A helical minibinder against the C-terminal domain of Spo0A

The surface that the binder covers lies near the end of the C-terminal domain of the sporulation initiation factor Spo0A. It combines a helix face, where nonpolar side chains lie among polar ones, with a neighbouring loop that offers backbone groups for hydrogen bonding. All structures and effects on binding described here are computed predictions, not laboratory measurements.

Target sequence: MNETEKILCSIGITPNFKGYGYILEAVDILHEHPHKSMEGLYKEIQCKYKVKTWQSVRNAIRYCVARLQVKSNKEAFEKIFEIKLQEDTNIKNSVFLQLIAKNRHY

Starting binder: SPEILRKLKEIYDTLARAANAVQELIIELYEEFKKAGGEEAEELRKTLNKLLPIPSTISDAQKEVRKAINAQ

Predicted structure:
């Protein structure tokens, strides 16, 4: 299990979520192309996984990120990234993915 | 009025650019935080923590501007 997969499982995002594989792919793309636009990112994943719309990719990833609203998942995320999320904080998909991509390999 | 609609759309785009700028700064600060130690790291972390919710806050403001656009 790679480092990204370990992070995702630690924060309550597991392989049964549709967005799990999309997040893995997104993090890999952002590692190689850190300035890629979010729409370009979603469209690339759409093409690879043959998803009907790029919005479906975005929404599947958003569902995964929403797991951070669960207290234990939020606390795990804060510990991994050494940050503090304010109460009622929603993190955008872009911030979530970039933090994981930048944390990769340390 | 066409002028009000134009101004509302301009405000919407300005908010979008601001959200993108904050997201870029968040990522820059995170990279610097990972390299830093001691007091510098703690100051970076405090700033980072304050910025993390701001892109979503801007998105909420954009939703209200869109409602105003739609009411034109």
């Amino acid at each position: 299990m790679n480092e990204t997969e370990k992070i995702l499982c630690s924060i309550g995002i597991t392989p049964n979520f549709k967005g799990y594989g999309y997040i893995l792919e997104a993090v890999d793309i952002l590692h190689e192309h850190p300035h890629k636009s979010m729409e370009g990112l979603y469209k690339e994943i759409q093409c690879k996984y043959k998803v009907k719309t790029w919005q479906s990719v975005r929404n599947a990833i958003r569902y995964c990120v929403a797991r951070l609203q669960v207290k234990s998942n939020k606390e795990a995320f804060e510990k991994i990234f050494e940050i503090k999320l304010q109460e009622d904080t929603n993190i955008k998909n872009s911030v979530f993915l970039q933090l994981i991509a930048k944390n990769r390999h340390y | 009025s066409p002028e009000i609609l134009r101004k509302l759309k301009e405000i919407y785009d300005t908010l979008a650019r601001a959200a993108n700028a904050v997201q870029e700064l968040i990522i820059e600060l995170y990279e610097e935080f990972k390299k830093a130690g001691g007091e510098e790291a703690e100051e970076l972390r405090k700033t980072l923590n304050k910025l993390l919710p701001i892109p979503s806050t801007i998105s909420d403001a954009q939703k209200e501007v869109r409602k105003a656009i739609n009411a034109q």

The binder's first helix lies mainly against the target helix carrying S94, V95, Q98, L99, K102 and N103, while its second follows the target loop from I83 to K92. Each candidate is made from the running best, initially the starting binder, and compared with it.

The first candidate combines E31→D, K50→F and L52→R, and its affinity probably sinks below the running best. Binder E31 originally rests against target K102 and binder L52 against target I83, while K50 has no steady partner. The variant cannot be placed reliably. A charge beside nonpolar I83 is a plausible cause, although no replacement is isolated.

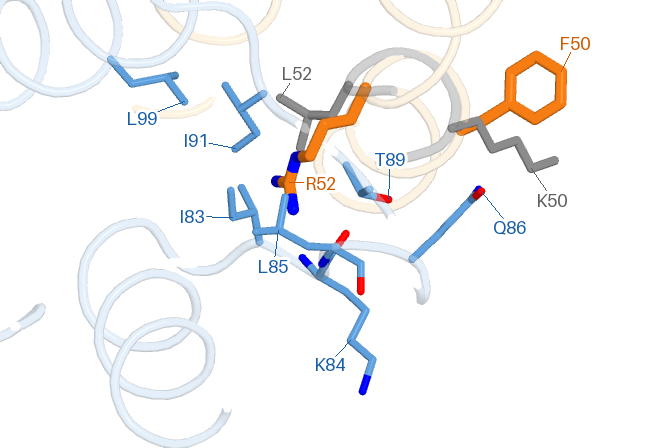
L52→R and K50→F are overlaid on the earlier pose near target I83, K84 and L85, with old side chains gray, new ones orange and target residues blue. Here and below, any dashes link polar atoms that lie close in one sampled model; a bond that most other predictions lack is treated as absent in the text.

For Q23→L, L52→D and I58→L together, the prediction is weakened binding. Binder Q23, in the first helix, gives up a hydrogen bond to target S94, and I58 has no regular contact to lose. No dependable pose emerges. Position 52 again becomes charged, now with the opposite sign, which suggests, without proving, that target I83 needs a nonpolar neighbour.

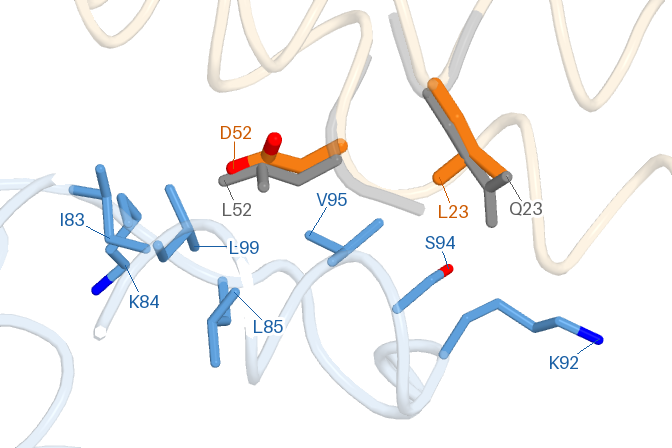
L52→D and Q23→L are superimposed on the earlier pose, with target I83, L85, S94 and V95.

Consider next P55→W, which is predicted to hurt binding. The compact proline in the binder's second helix sits against target K92. Tryptophan may be too bulky there, or the backbone may need proline's constraint; the modelled complex is too uncertain to tell.

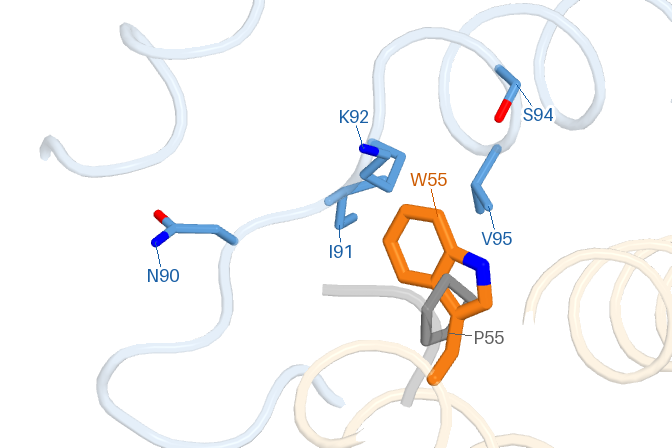
P55→W is laid onto the earlier pose near target K92, S94 and V95.

If the binder takes on I27→V, its engagement with the target will likely be preserved. Valine, a carbon shorter, meets the same target residues, Q98 and K102, so the extra carbon seems dispensable. Added contacts elsewhere, including a hydrogen bond from binder R45 to the backbone of target E82, bring no net advantage, and isoleucine stays.

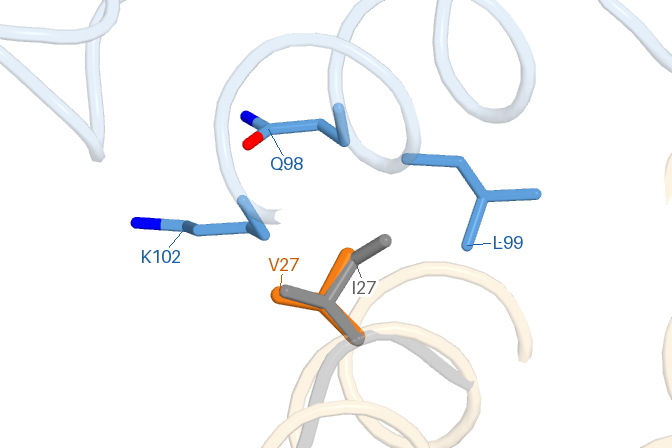
I27→V is shown with target Q98, L99 and K102.

Binding after Y30→S is predicted to be weaker. From the binder's first helix, the tyrosine lays its ring against target F81, L99 and K102 and hydrogen bonds to N103. Serine keeps a hydroxyl but lacks that reach and surface, which probably explains why the binder no longer finds a definite position.

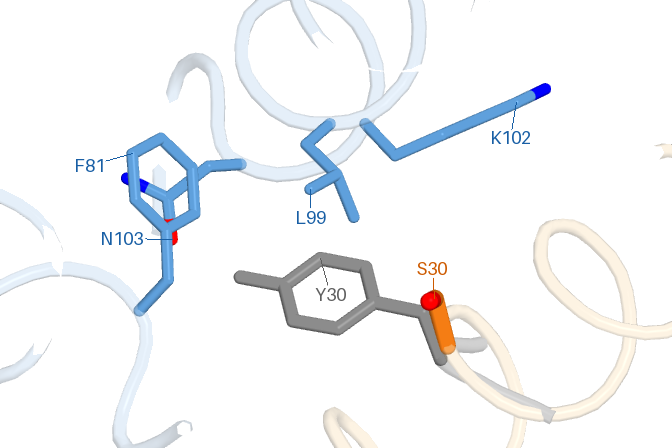
Y30→S is overlaid on the earlier pose among target F81, L99, K102 and N103.

The F33→Y variant's affinity probably falls below the running best. Binder F33 leans on target E82, and the replacement adds only a hydroxyl, yet the pose becomes uncertain. The polar group may be hard to accommodate, but the contacts do not establish why.

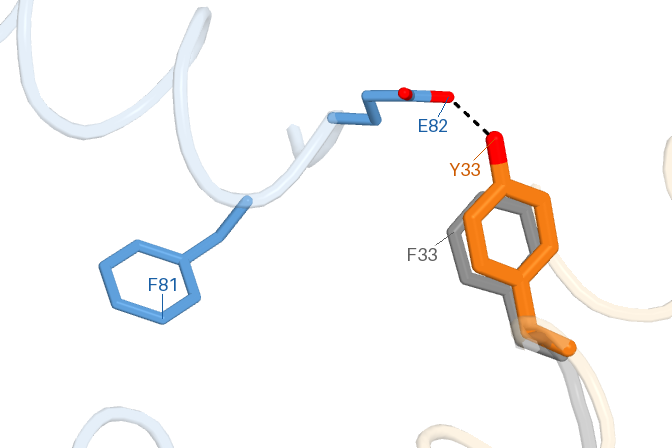
F33→Y is shown beside target F81 and E82.

For E31→L, predicted binding is essentially unchanged. Leucine lies against target K102 as glutamate does, suggesting that contact with the lysine's hydrocarbon stem can serve in place of an opposite charge. Elsewhere, binder L52 gains target L85 while binder L48 loses I83. The replacement is not kept.

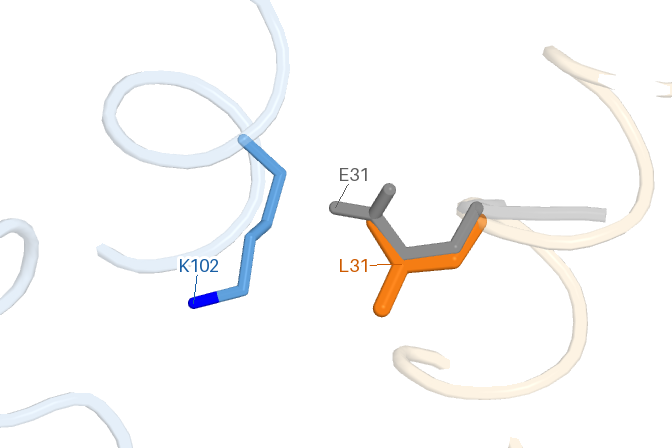
E31→L is shown next to target K102.

Now take E31→Y, which is expected to hurt binding. The contact with target K102 gives way to an arrangement that cannot be trusted. Since leucine is tolerated, lost charge is an unlikely explanation, and the large, rigid ring may simply fit poorly.

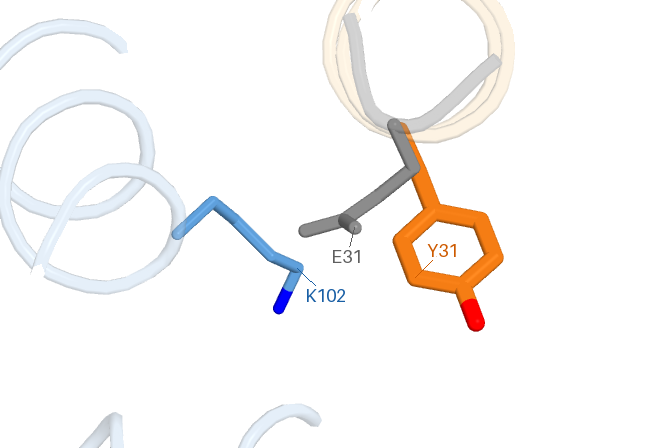
E31→Y is drawn with target K102.

With N49→S, engagement with the target will likely be enhanced. In the binder's second helix, asparagine presses on target I83 and K84 and hydrogen bonds to the K84 backbone. Serine keeps the bond without the packing, and binder Q23 gains packing against target S94. A smaller polar side chain may let the helix settle more comfortably against the loop. This candidate becomes the running best.

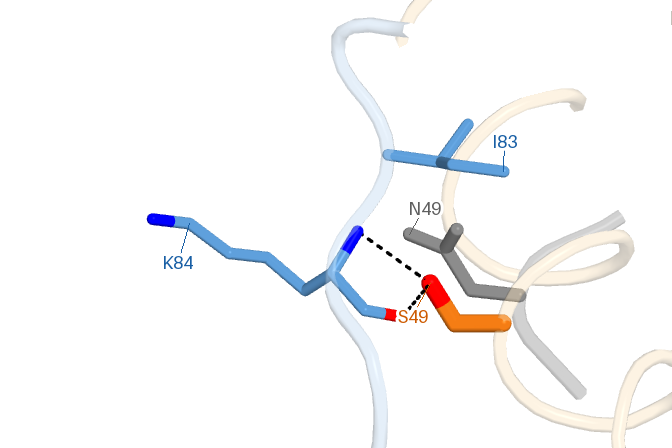
N49→S is shown beside target I83 and K84.

Computed binding after Q23→Y, I27→V and E31→D is about the same. Binder Y23 touches target S94 and Q98, with its hydrogen bond now going to Q98 rather than S94. V27 retains isoleucine's partners, and D31 forms a salt bridge with target K102. However, binder Y30 loses target F81 and binder P55 loses V95. Gains and losses may cancel, and nothing is carried forward.

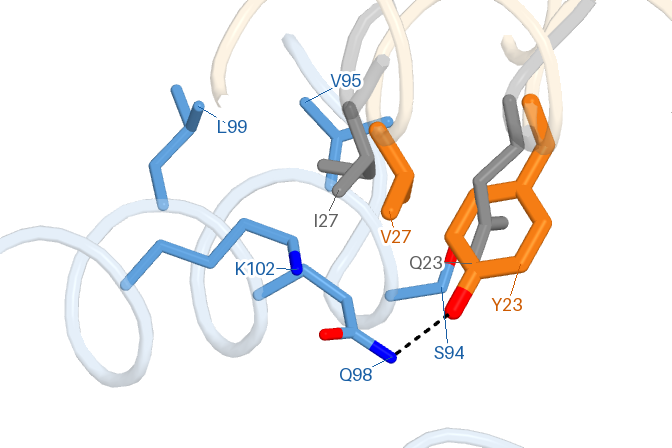
Q23→Y and I27→V are shown along target S94, V95, Q98 and K102.

The Q23→H variant's affinity probably drops below the running best. Glutamine hydrogen bonds to target S94 and lies against both S94 and V95, whereas histidine yields no reliable pose. Tyrosine is accommodated in the preceding combination, so a ring as such is not the evident problem, and the cause remains unclear.

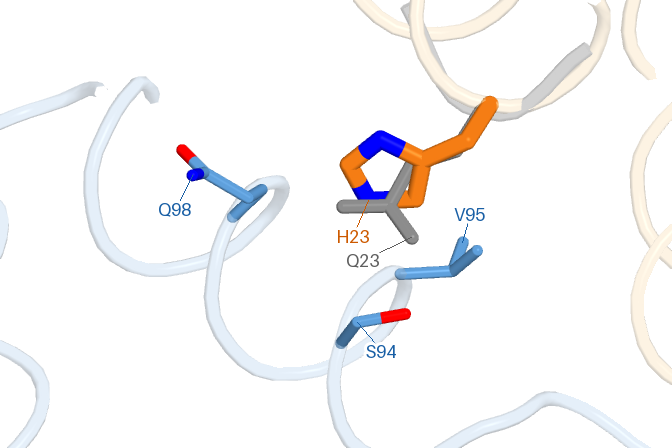
Q23→H is shown near target S94, V95 and Q98.

For E31→R, S49→V and P53→R, the forecast is greatly weakened binding, and the binder's placement is unresolved. Arginine at 31 would bring like charge toward target K102, valine cannot make serine's side-chain hydrogen bond to the K84 backbone, and arginine at 53 removes the proline resting on target T89. Any of these could contribute.

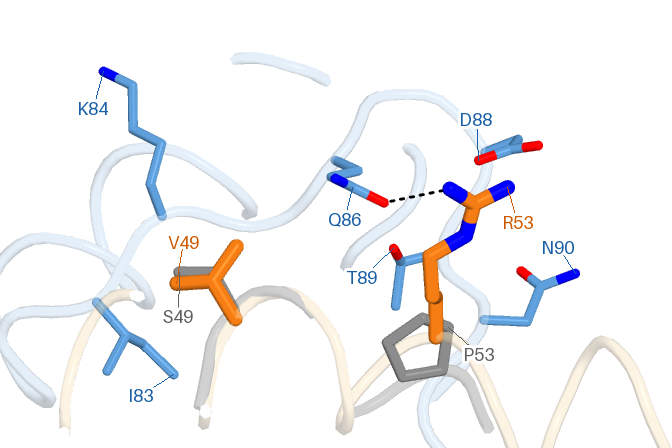
P53→R and S49→V are shown with target I83, K84, D88 and T89.

Turn to I27→L, Y30→F and S49→V, which together are predicted to hurt binding severely. No credible complex results. Leucine changes the shape presented to target Q98 and K102, while phenylalanine and valine remove the hydroxyls that bond to target N103 and the K84 backbone. S49→V is shared with the previous candidate, making it a suspect, though it is never tested alone.

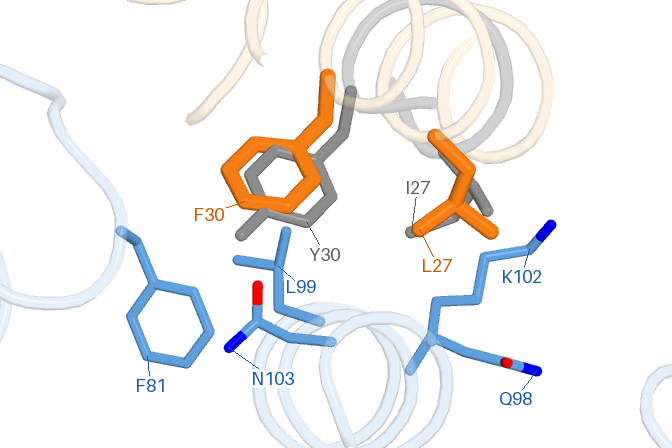
Y30→F and I27→L are shown among target F81, Q98, L99, K102 and N103.

If the binder takes on Q23→L, E31→I and A41→K, its engagement will likely be greatly enhanced. Binder L23 stays against target S94 and V95 without glutamine's hydrogen bond, and I31 lies on K102. K41, in the second helix, just grazes target E82, where alanine has no steady contact. Nonpolar packing and a favourable charge may both help, but the credit cannot be divided. The earlier loss involving Q23→L may therefore stem from its companions. All three replacements enter the running best.

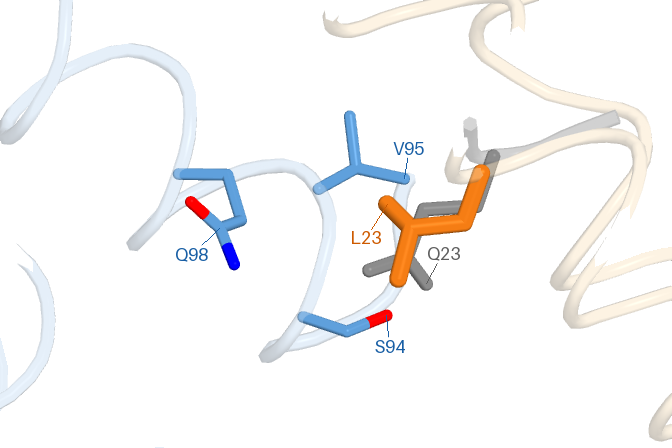
Q23→L is shown against target S94, V95 and Q98.

Binding after S59→F is expected to be much weaker. Serine in the binder's second helix fits against target K92, which the larger phenylalanine hardly reaches. The ring may have no room to lie along the lysine, though this contact alone scarcely explains so large a loss.

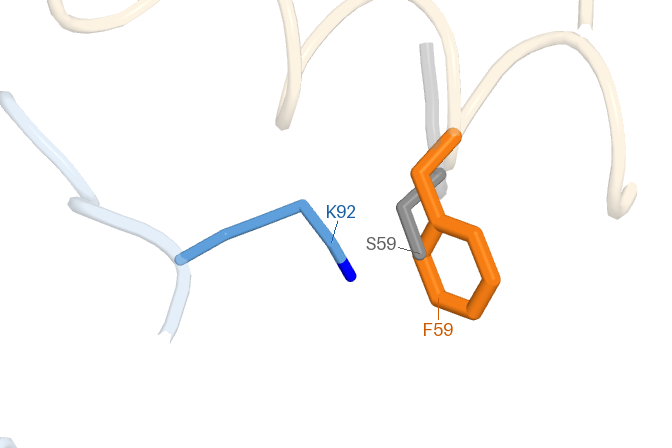
S59→F is shown beside target K92.

The E40→R variant's affinity probably rises above the running best. Neither side chain, in the binder's second helix, touches the target steadily, so contacts do not explain the gain. An effect on the binder's own helix or on longer-range electrostatics is possible. The replacement is kept.

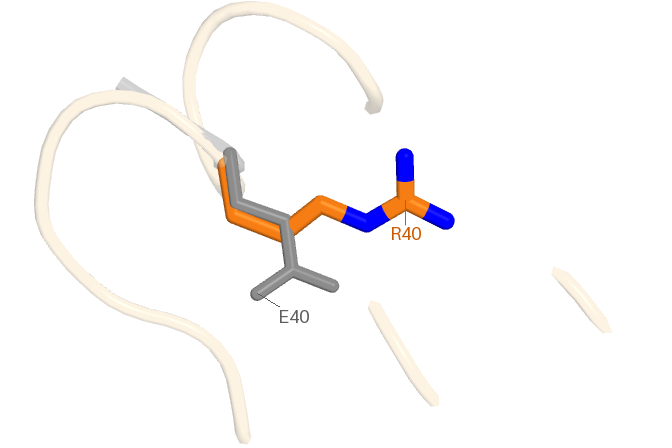
E40→R is shown with no target residue close enough to be drawn.

This last candidate is the best overall, carrying Q23→L, E31→I, E40→R, A41→K and N49→S. Its interface is modelled with confidence, and its predicted binding is far better than that of the start.

Final binder: SPEILRKLKEIYDTLARAANAVLELIIELYIEFKKAGGERKEELRKTLSKLLPIPSTISDAQKEVRKAINAQ

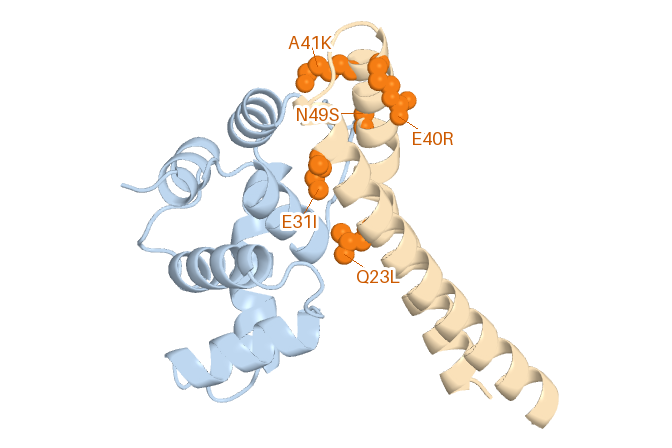
The final complex has the target in pale blue, the binder in pale orange and side chains that differ from the start as orange spheres.

On the binder's first helix, the predictions favor tyrosine at 30, spanning target F81, I83, L99 and K102 and bonding to N103, with phenylalanine at 33 against E82 and I83. Around them, medium-sized aliphatic side chains suit the target helix: leucine at 23 on S94 and V95, isoleucine or valine at 27 on Q98 and K102, and isoleucine at 31 on K102. The support for L23 and I31 comes only from a combination.

Along the target loop, the predictions favor serine at binder position 49 for the K84 backbone, nonpolar L52 on I83, and compact residues at 55 and 59 near K92. The best design also keeps the untested hydrogen bonds from binder K34 and R45 to the target backbone, and has positive charges at 40 and 41 that make little or no contact. The models argue against serine at 30, histidine at 23, tyrosine at 31 or 33, and large rings at 55 or 59. Less certainly, because these appear only in combinations, they disfavor charge at 52, valine at 49 and arginine at 31 or 53.